# Nanobody swaps against a Helicobacter rhodanese domain-containing protein

The target is a rhodanese domain-containing protein from an unclassified Helicobacter.

Target sequence: MSEQTLNGKHAKSLAKPVYIDNLDPKDYVIIDVRGKDEYDDVHIKGAINLDEMDDIESKVKSTKDKKVLIQCRRGGRAAKVGTHLVEKGYDVYYFDDLFSKFYDRDNITLEGKNIDSLRNLSY

Starting nanobody, numbered sequentially along the chain: QVQLVESGGGLVQAGGSLRLSCAASGFTDPVWRMEWYRQAPGKEREAHAVAVLMGHGTRYADSVKGRFTISRDNAKNTVYLQMNSLKPEDTAVYYCNVGTLTLDERYYEYWGQGTQVTVSA

Here is the predicted structure of the unmutated complex.
Amino acid sequence: MSEQTLNGKHAKSLAKPVYIDNLDPKDYVIIDVRGKDEYDDVHIKGAINLDEMDDIESKVKSTKDKKVLIQCRRGGRAAKVGTHLVEKGYDVYYFDDLFSKFYDRDNITLEGKNIDSLRNLSY
Amino acid sequence: QVQLVESGGGLVQAGGSLRLSCAASGFTDPVWRMEWYRQAPGKEREAHAVAVLMGHGTRYADSVKGRFTISRDNAKNTVYLQMNSLKPEDTAVYYCNVGTLTLDERYYEYWGQGTQVTVSA
């Protein structure tokens, strides 16, 4: 077992990745760290939009009975947020894929003011 | 062929100590982290690990901090949970969880079958 592996430095994040095939939304409090306009257009039902680190940390700190999933558009910001939270001692997950992967999942309910237009036009 | 075998559980009076072991074999990918979770009778498994070993750091749930210590013995490929000052509310099945990363950074996790810890008043 190599020291680099246990250091976590060769991983994308110190937070645990979650992939589209392994995601059951009811297992998590989902924090959507995208901008408010992106969230309002379309988001996972029940996801909480927070884009400031202090607000994200406060929500994570108060979430004791469920896992926390950090989610963004492409996975990169969620990975960075996840590392920051783990460095502060929190136990979090991040979604390691594109937001667009949710459009085709039967177990994912999406909401937003432009949901029908996005599904029909931009697919 | 990955196997995780927990042992060391049992019945102990409040204030006592136990050491749990998790013997790991059959891994072909590097181990990234090692954790212990618990499930109290009649409850869901706790959403957060009670103890985490990752890199050169450890983390503990607030409910066990100062009482539990996670460690490893690389020569035996074994993870330990030293549990001191045990309380009746520590009664649970304890599960070992090991996470690996492949060369292309795919995360896989593996669970043991659990070992029972019972702490009497």

All structures and effects on binding described here come from computation, not experiment.

## A47D

Framework residue A47 rests against the target's K66. With A47D in place, predicted binding falls sharply. The mutant has no reliable pose, perhaps because a carboxylate fits poorly where a methyl group sat, even beside a lysine.

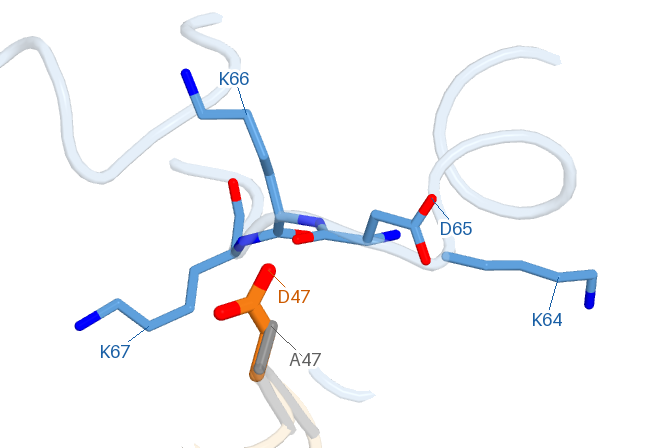
A47D overlaid on the parent's pose near target K64 to K67, with the old side chain gray, the new one orange and target residues blue. Dashes in these pictures mark polar contacts in a single prediction; a bond that most other predictions lack is treated as absent in the text.

## P30F and L101V

P30 in CDR1 has no lasting target contact, while L101 in CDR3 packs against the target's A11. This mutant is predicted to bind much less strongly than the parent. No dependable pose emerges, and the two swaps' effects cannot be separated.

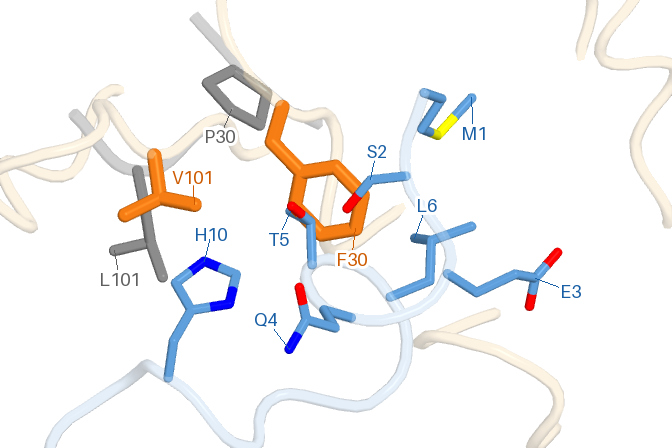
P30F and L101V overlaid on the parent's pose, with target M1 to L6 and H10.

## Y107H

Y107 in CDR3 lies against the target's K16, P17 and Y19, and its backbone hydrogen-bonds to Y19. Y107H amounts to a large downgrade in predicted binding. The pose becomes uncertain, suggesting that the smaller, more polar imidazole cannot replace tyrosine's broad packing surface.

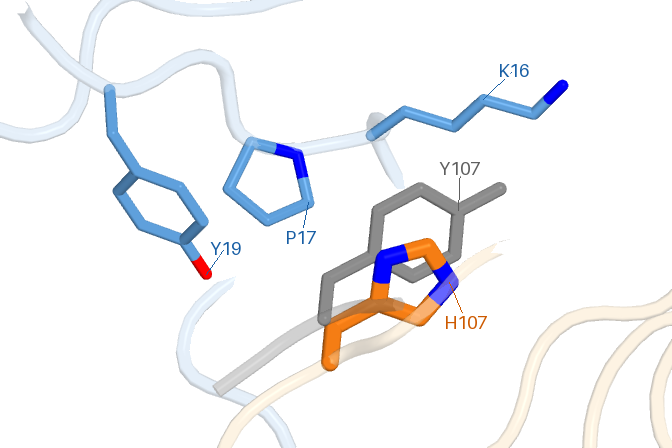
Y107H overlaid on the parent's pose beside target K16, P17 and Y19.

## P30K

This swap puts lysine at the binder's P30, which makes no persistent target contact. In the P30K mutant, the modelled association is far weaker than in the parent, with no convincing pose. Contacts do not explain this, but both replacements of P30 accompany large losses, so proline's rigid ring may help shape CDR1.

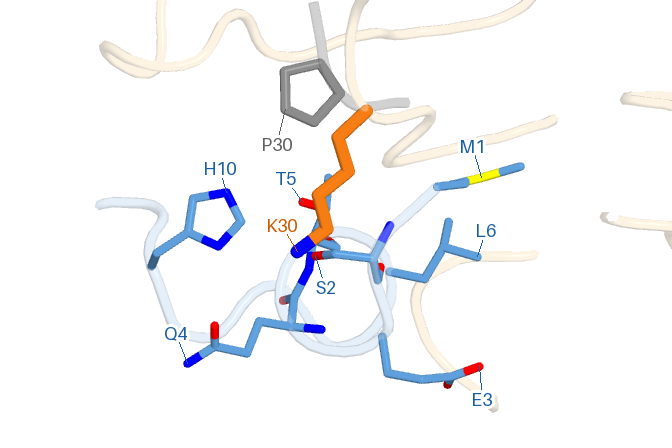
P30K overlaid on the parent's pose, with target M1 to L6 and H10.

## G55D and L101I

G55 in CDR2 only grazes the target's L6, and the binder's L101 sits against target A11. Placed in the parent, G55D and L101I shift predicted binding favorably, and this mutant becomes the new parent.

D55 packs against target L6 and hydrogen-bonds to the G8 backbone, while I101 reaches target H10 as well as A11. The binder's H56 and L103 gain packing on target L14 and H10, respectively, although its W32 loses packing on K16. A polar anchor and a better nonpolar fit may both contribute, but neither swap is tested alone.

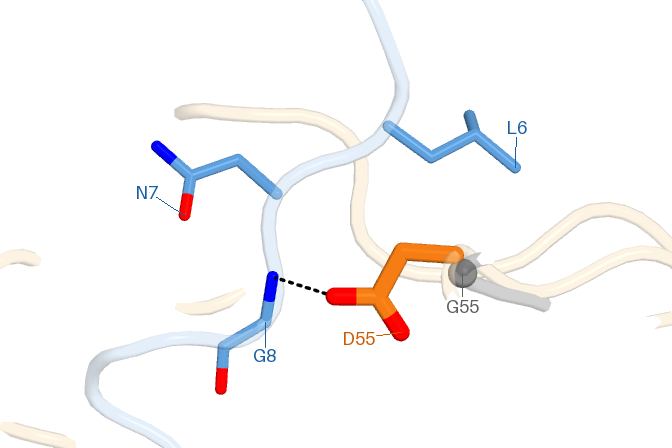
G55D beside target L6, N7 and G8.

## A47R and D55P

The binder's A47 contacts target K66, and its D55 engages target L6 and the G8 backbone. With A47R and D55P in place, computed binding drops steeply.

R47 forms a salt bridge with target D27, and P55 keeps the L6 contact but lacks the hydrogen bond. The binder picks up target V86 and K9, yet loses H48's packing on D91 and the packing of I101 and L103 on H10. The new contacts apparently do not repay these losses, and either swap could be responsible.

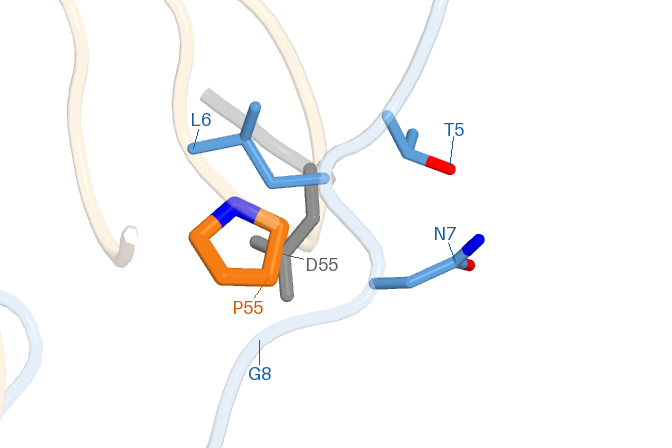
D55P beside target T5 to G8.

## T102W and E109Q

In CDR3, T102 brushes the target's H10 and E109 forms a salt bridge with target K16. The mutant appears, in prediction, to bind far less strongly than the parent.

W102 finds no stable partner, and Q109 only skims K16. The pose shifts, separating binder W32, D55 and L103 from target P17, L6 and H10, respectively. Losing the charge pair is a plausible cause, though the bulky tryptophan may share the blame.

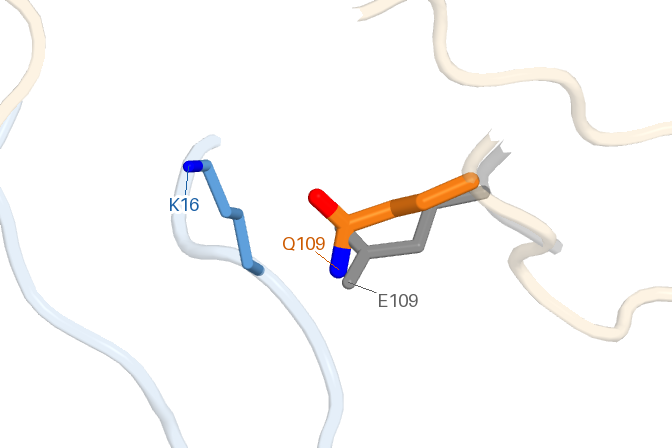
E109Q beside target K16.

## I101N

The binder's I101 packs against target H10 and A11. I101N is a major downgrade to modelled binding.

The nanobody moves, and N101 hydrogen-bonds to the backbone of target M53 instead. Binder P30 loses its packing on target N7, and W32 leaves target A11 and L14. A nonpolar side chain at 101 probably helps seat the binder on the target's N-terminal loop.

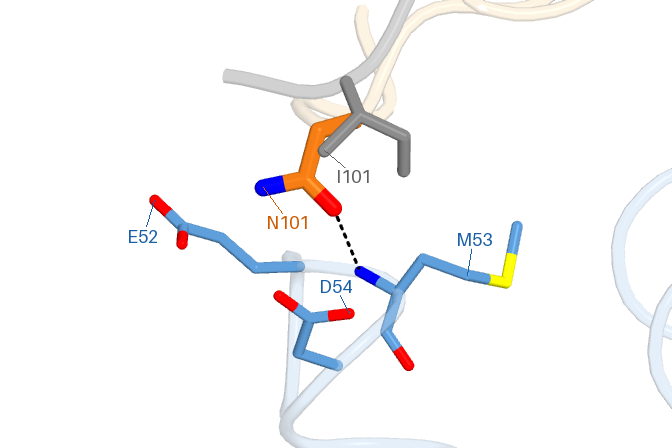
I101N with the parent laid onto the new pose, beside target E52, M53 and D54.

## M54V

M54 in CDR2 makes only marginal contact with the target's L6. In the M54V mutant, predicted binding is much weaker than in the parent.

V54 still grazes L6, but binder D55 loses its hydrogen bond to target G8, and H56 and I101 lose their packing on target L14 and A11. The effect seems indirect: a short, branched side chain may disturb the positioning of neighboring residues.

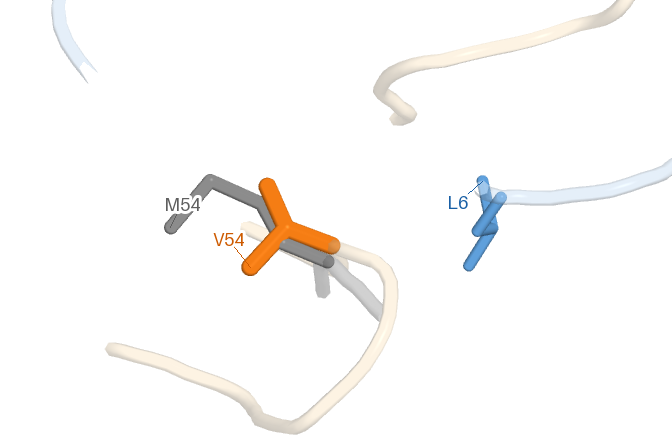
M54V beside target L6.

## A47Q

This swap puts glutamine at the binder's A47, which sits against target K66. Placed in the parent, A47Q shifts computed binding very unfavorably.

Q47 brushes target K64 to K67 and D91 without packing firmly. The binder's D55 hydrogen bond to G8 and L103 contact with H10 also disappear. The longer side chain may crowd the site and unsettle the wider interface.

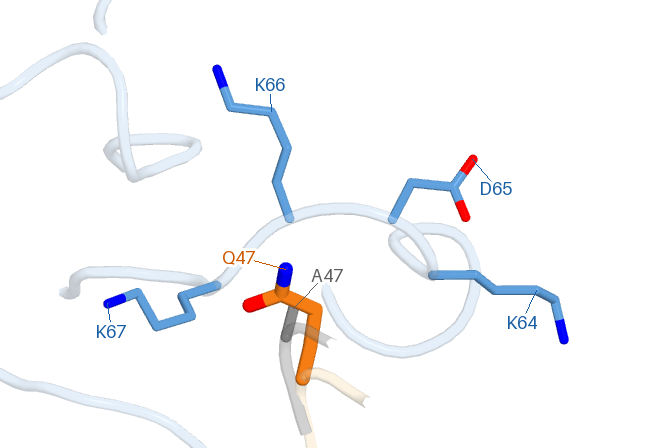
A47Q beside target K64 to K67.

## N97D and E105K

The binder's N97 lightly touches target K16, and E105 in CDR3 packs against target H10 and K12. With N97D and E105K in place, predicted binding falls heavily. No trustworthy pose remains. K105 could be repelled by the lysine-rich target loop, but N97D may also contribute.

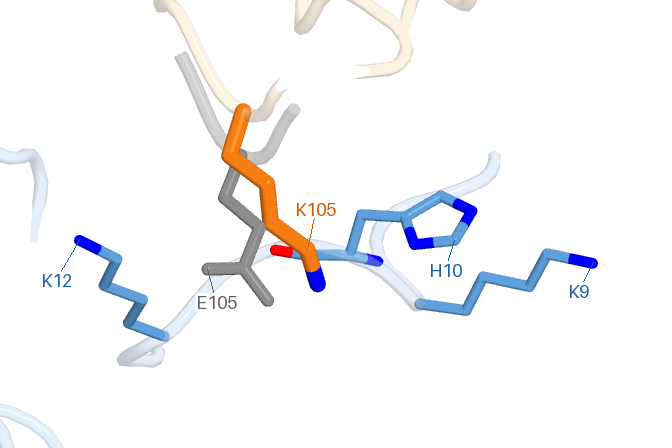
E105K overlaid on the parent's pose near target K9, H10 and K12.

## A47G

This swap removes the methyl group with which the binder's A47 meets target K66. The A47G mutant is expected to bind much less strongly than the parent.

G47 loses that packing and has only glancing contact with target K67 and Y93. Since both larger and smaller replacements fare badly, alanine probably supplies just enough bulk, and may also steady the framework backbone.

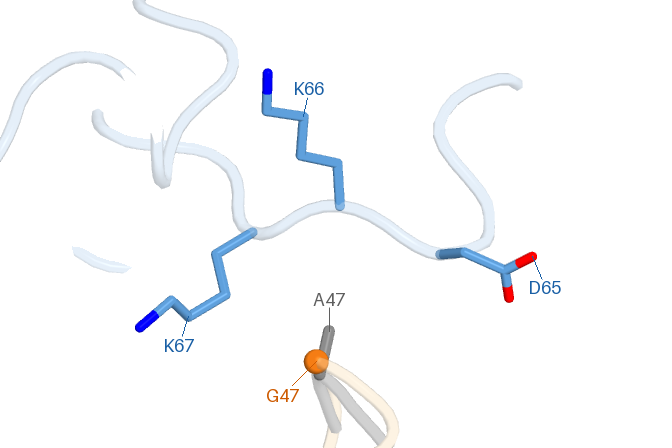
A47G beside target D65, K66 and K67.

## F27W

F27 in CDR1 has no sustained contact with the target. F27W counts as a downgrade to predicted binding, though a milder one than the preceding losses.

W27 also stays clear of the target, but binder P30 loses its packing on target N7 and D55 its hydrogen bond to G8. The larger ring may alter how the loops sit.

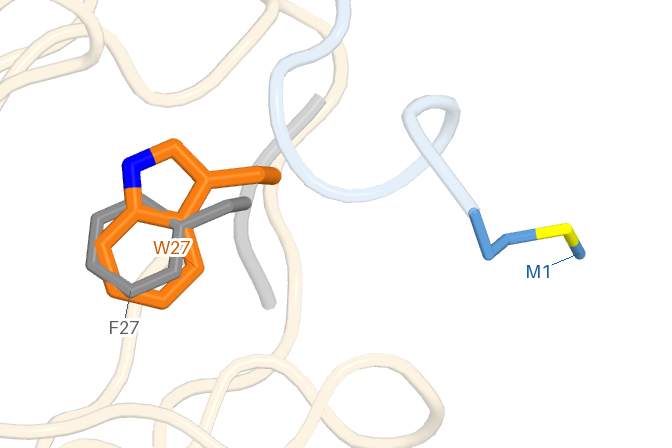
F27W with target M1.

## E105S

The binder's E105 lies against target H10 and K12. In the E105S mutant, the modelled association is stronger than in the parent, and the swap is carried forward.

S105 keeps the K12 contact and hydrogen-bonds to the H10 backbone. Binder M54 gains packing on target L14, while I101 gives up H10. Glutamate forms no salt bridge here, so a short hydroxyl side chain that can approach the backbone probably suits the site better.

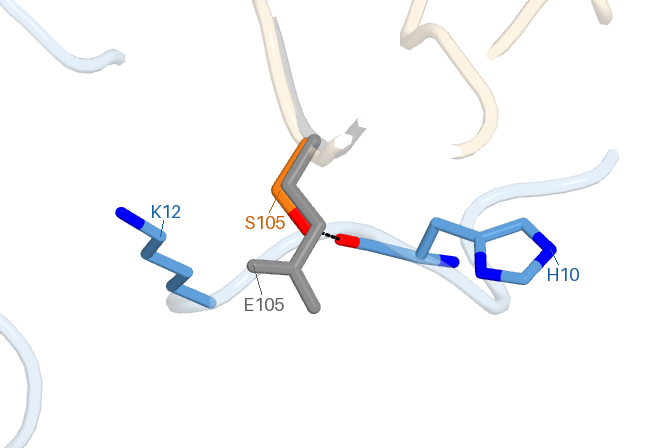
E105S beside target H10 and K12.

## T102P and R106E

In CDR3, T102 has slight contact with target H10, and R106 packs against target Y19. Placed in the parent, T102P and R106E shift predicted binding strongly for the worse. The pose is unresolved. Proline may distort the loop, or glutamate may pair poorly with the aromatic ring; the mutant does not distinguish these causes.

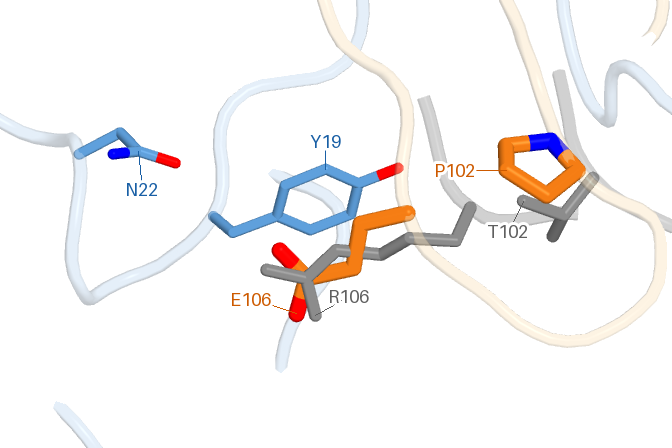
T102P and R106E overlaid on the parent's pose, with target Y19 and N22.

## The final design

The best design carries G55D, L101I and E105S. It is predicted to bind far better than the starting nanobody, and its interface is modelled with confidence.

Final sequence: QVQLVESGGGLVQAGGSLRLSCAASGFTDPVWRMEWYRQAPGKEREAHAVAVLMDHGTRYADSVKGRFTISRDNAKNTVYLQMNSLKPEDTAVYYCNVGTITLDSRYYEYWGQGTQVTVSA

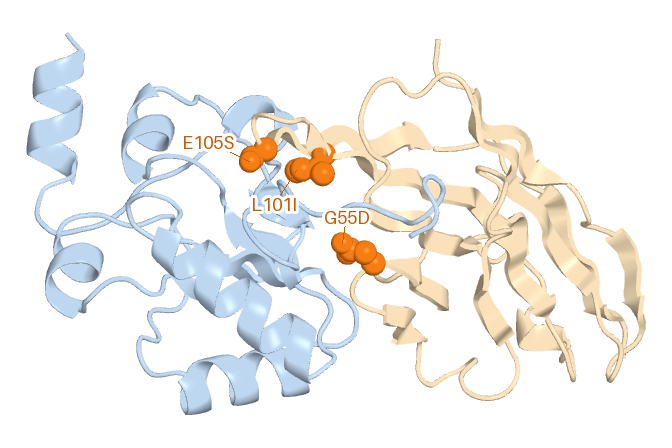
The final complex, with the target pale blue, the binder pale orange and the changed side chains as orange spheres.

## What the target wants from a binder

Along the target's N-terminal loop, the predictions favor nonpolar packing combined with short polar side chains that reach the backbone. Binder W32 spans target N7, G8, A11, L14 and P17, while I101, L103 and M54 cover A11, H10 and L14. D55 and S105 hydrogen-bond to the backbones of target G8 and H10.

Around target K16, the favored design keeps the salt bridges from binder E35 and E109 and a hydrogen bond from Y37. The aromatic ring of Y107 covers target K16, P17 and Y19, with R106 also against Y19. At the framework patch, alanine is the preferred residue at 47 against target K66, and binder H48 and R59 engage target D91.

The predictions argue against resizing binder position 47, placing a polar residue at 101 or shrinking the ring at 107. They also favor keeping F27, P30 and M54, where swaps are costly even when the original residue has little direct contact with the target.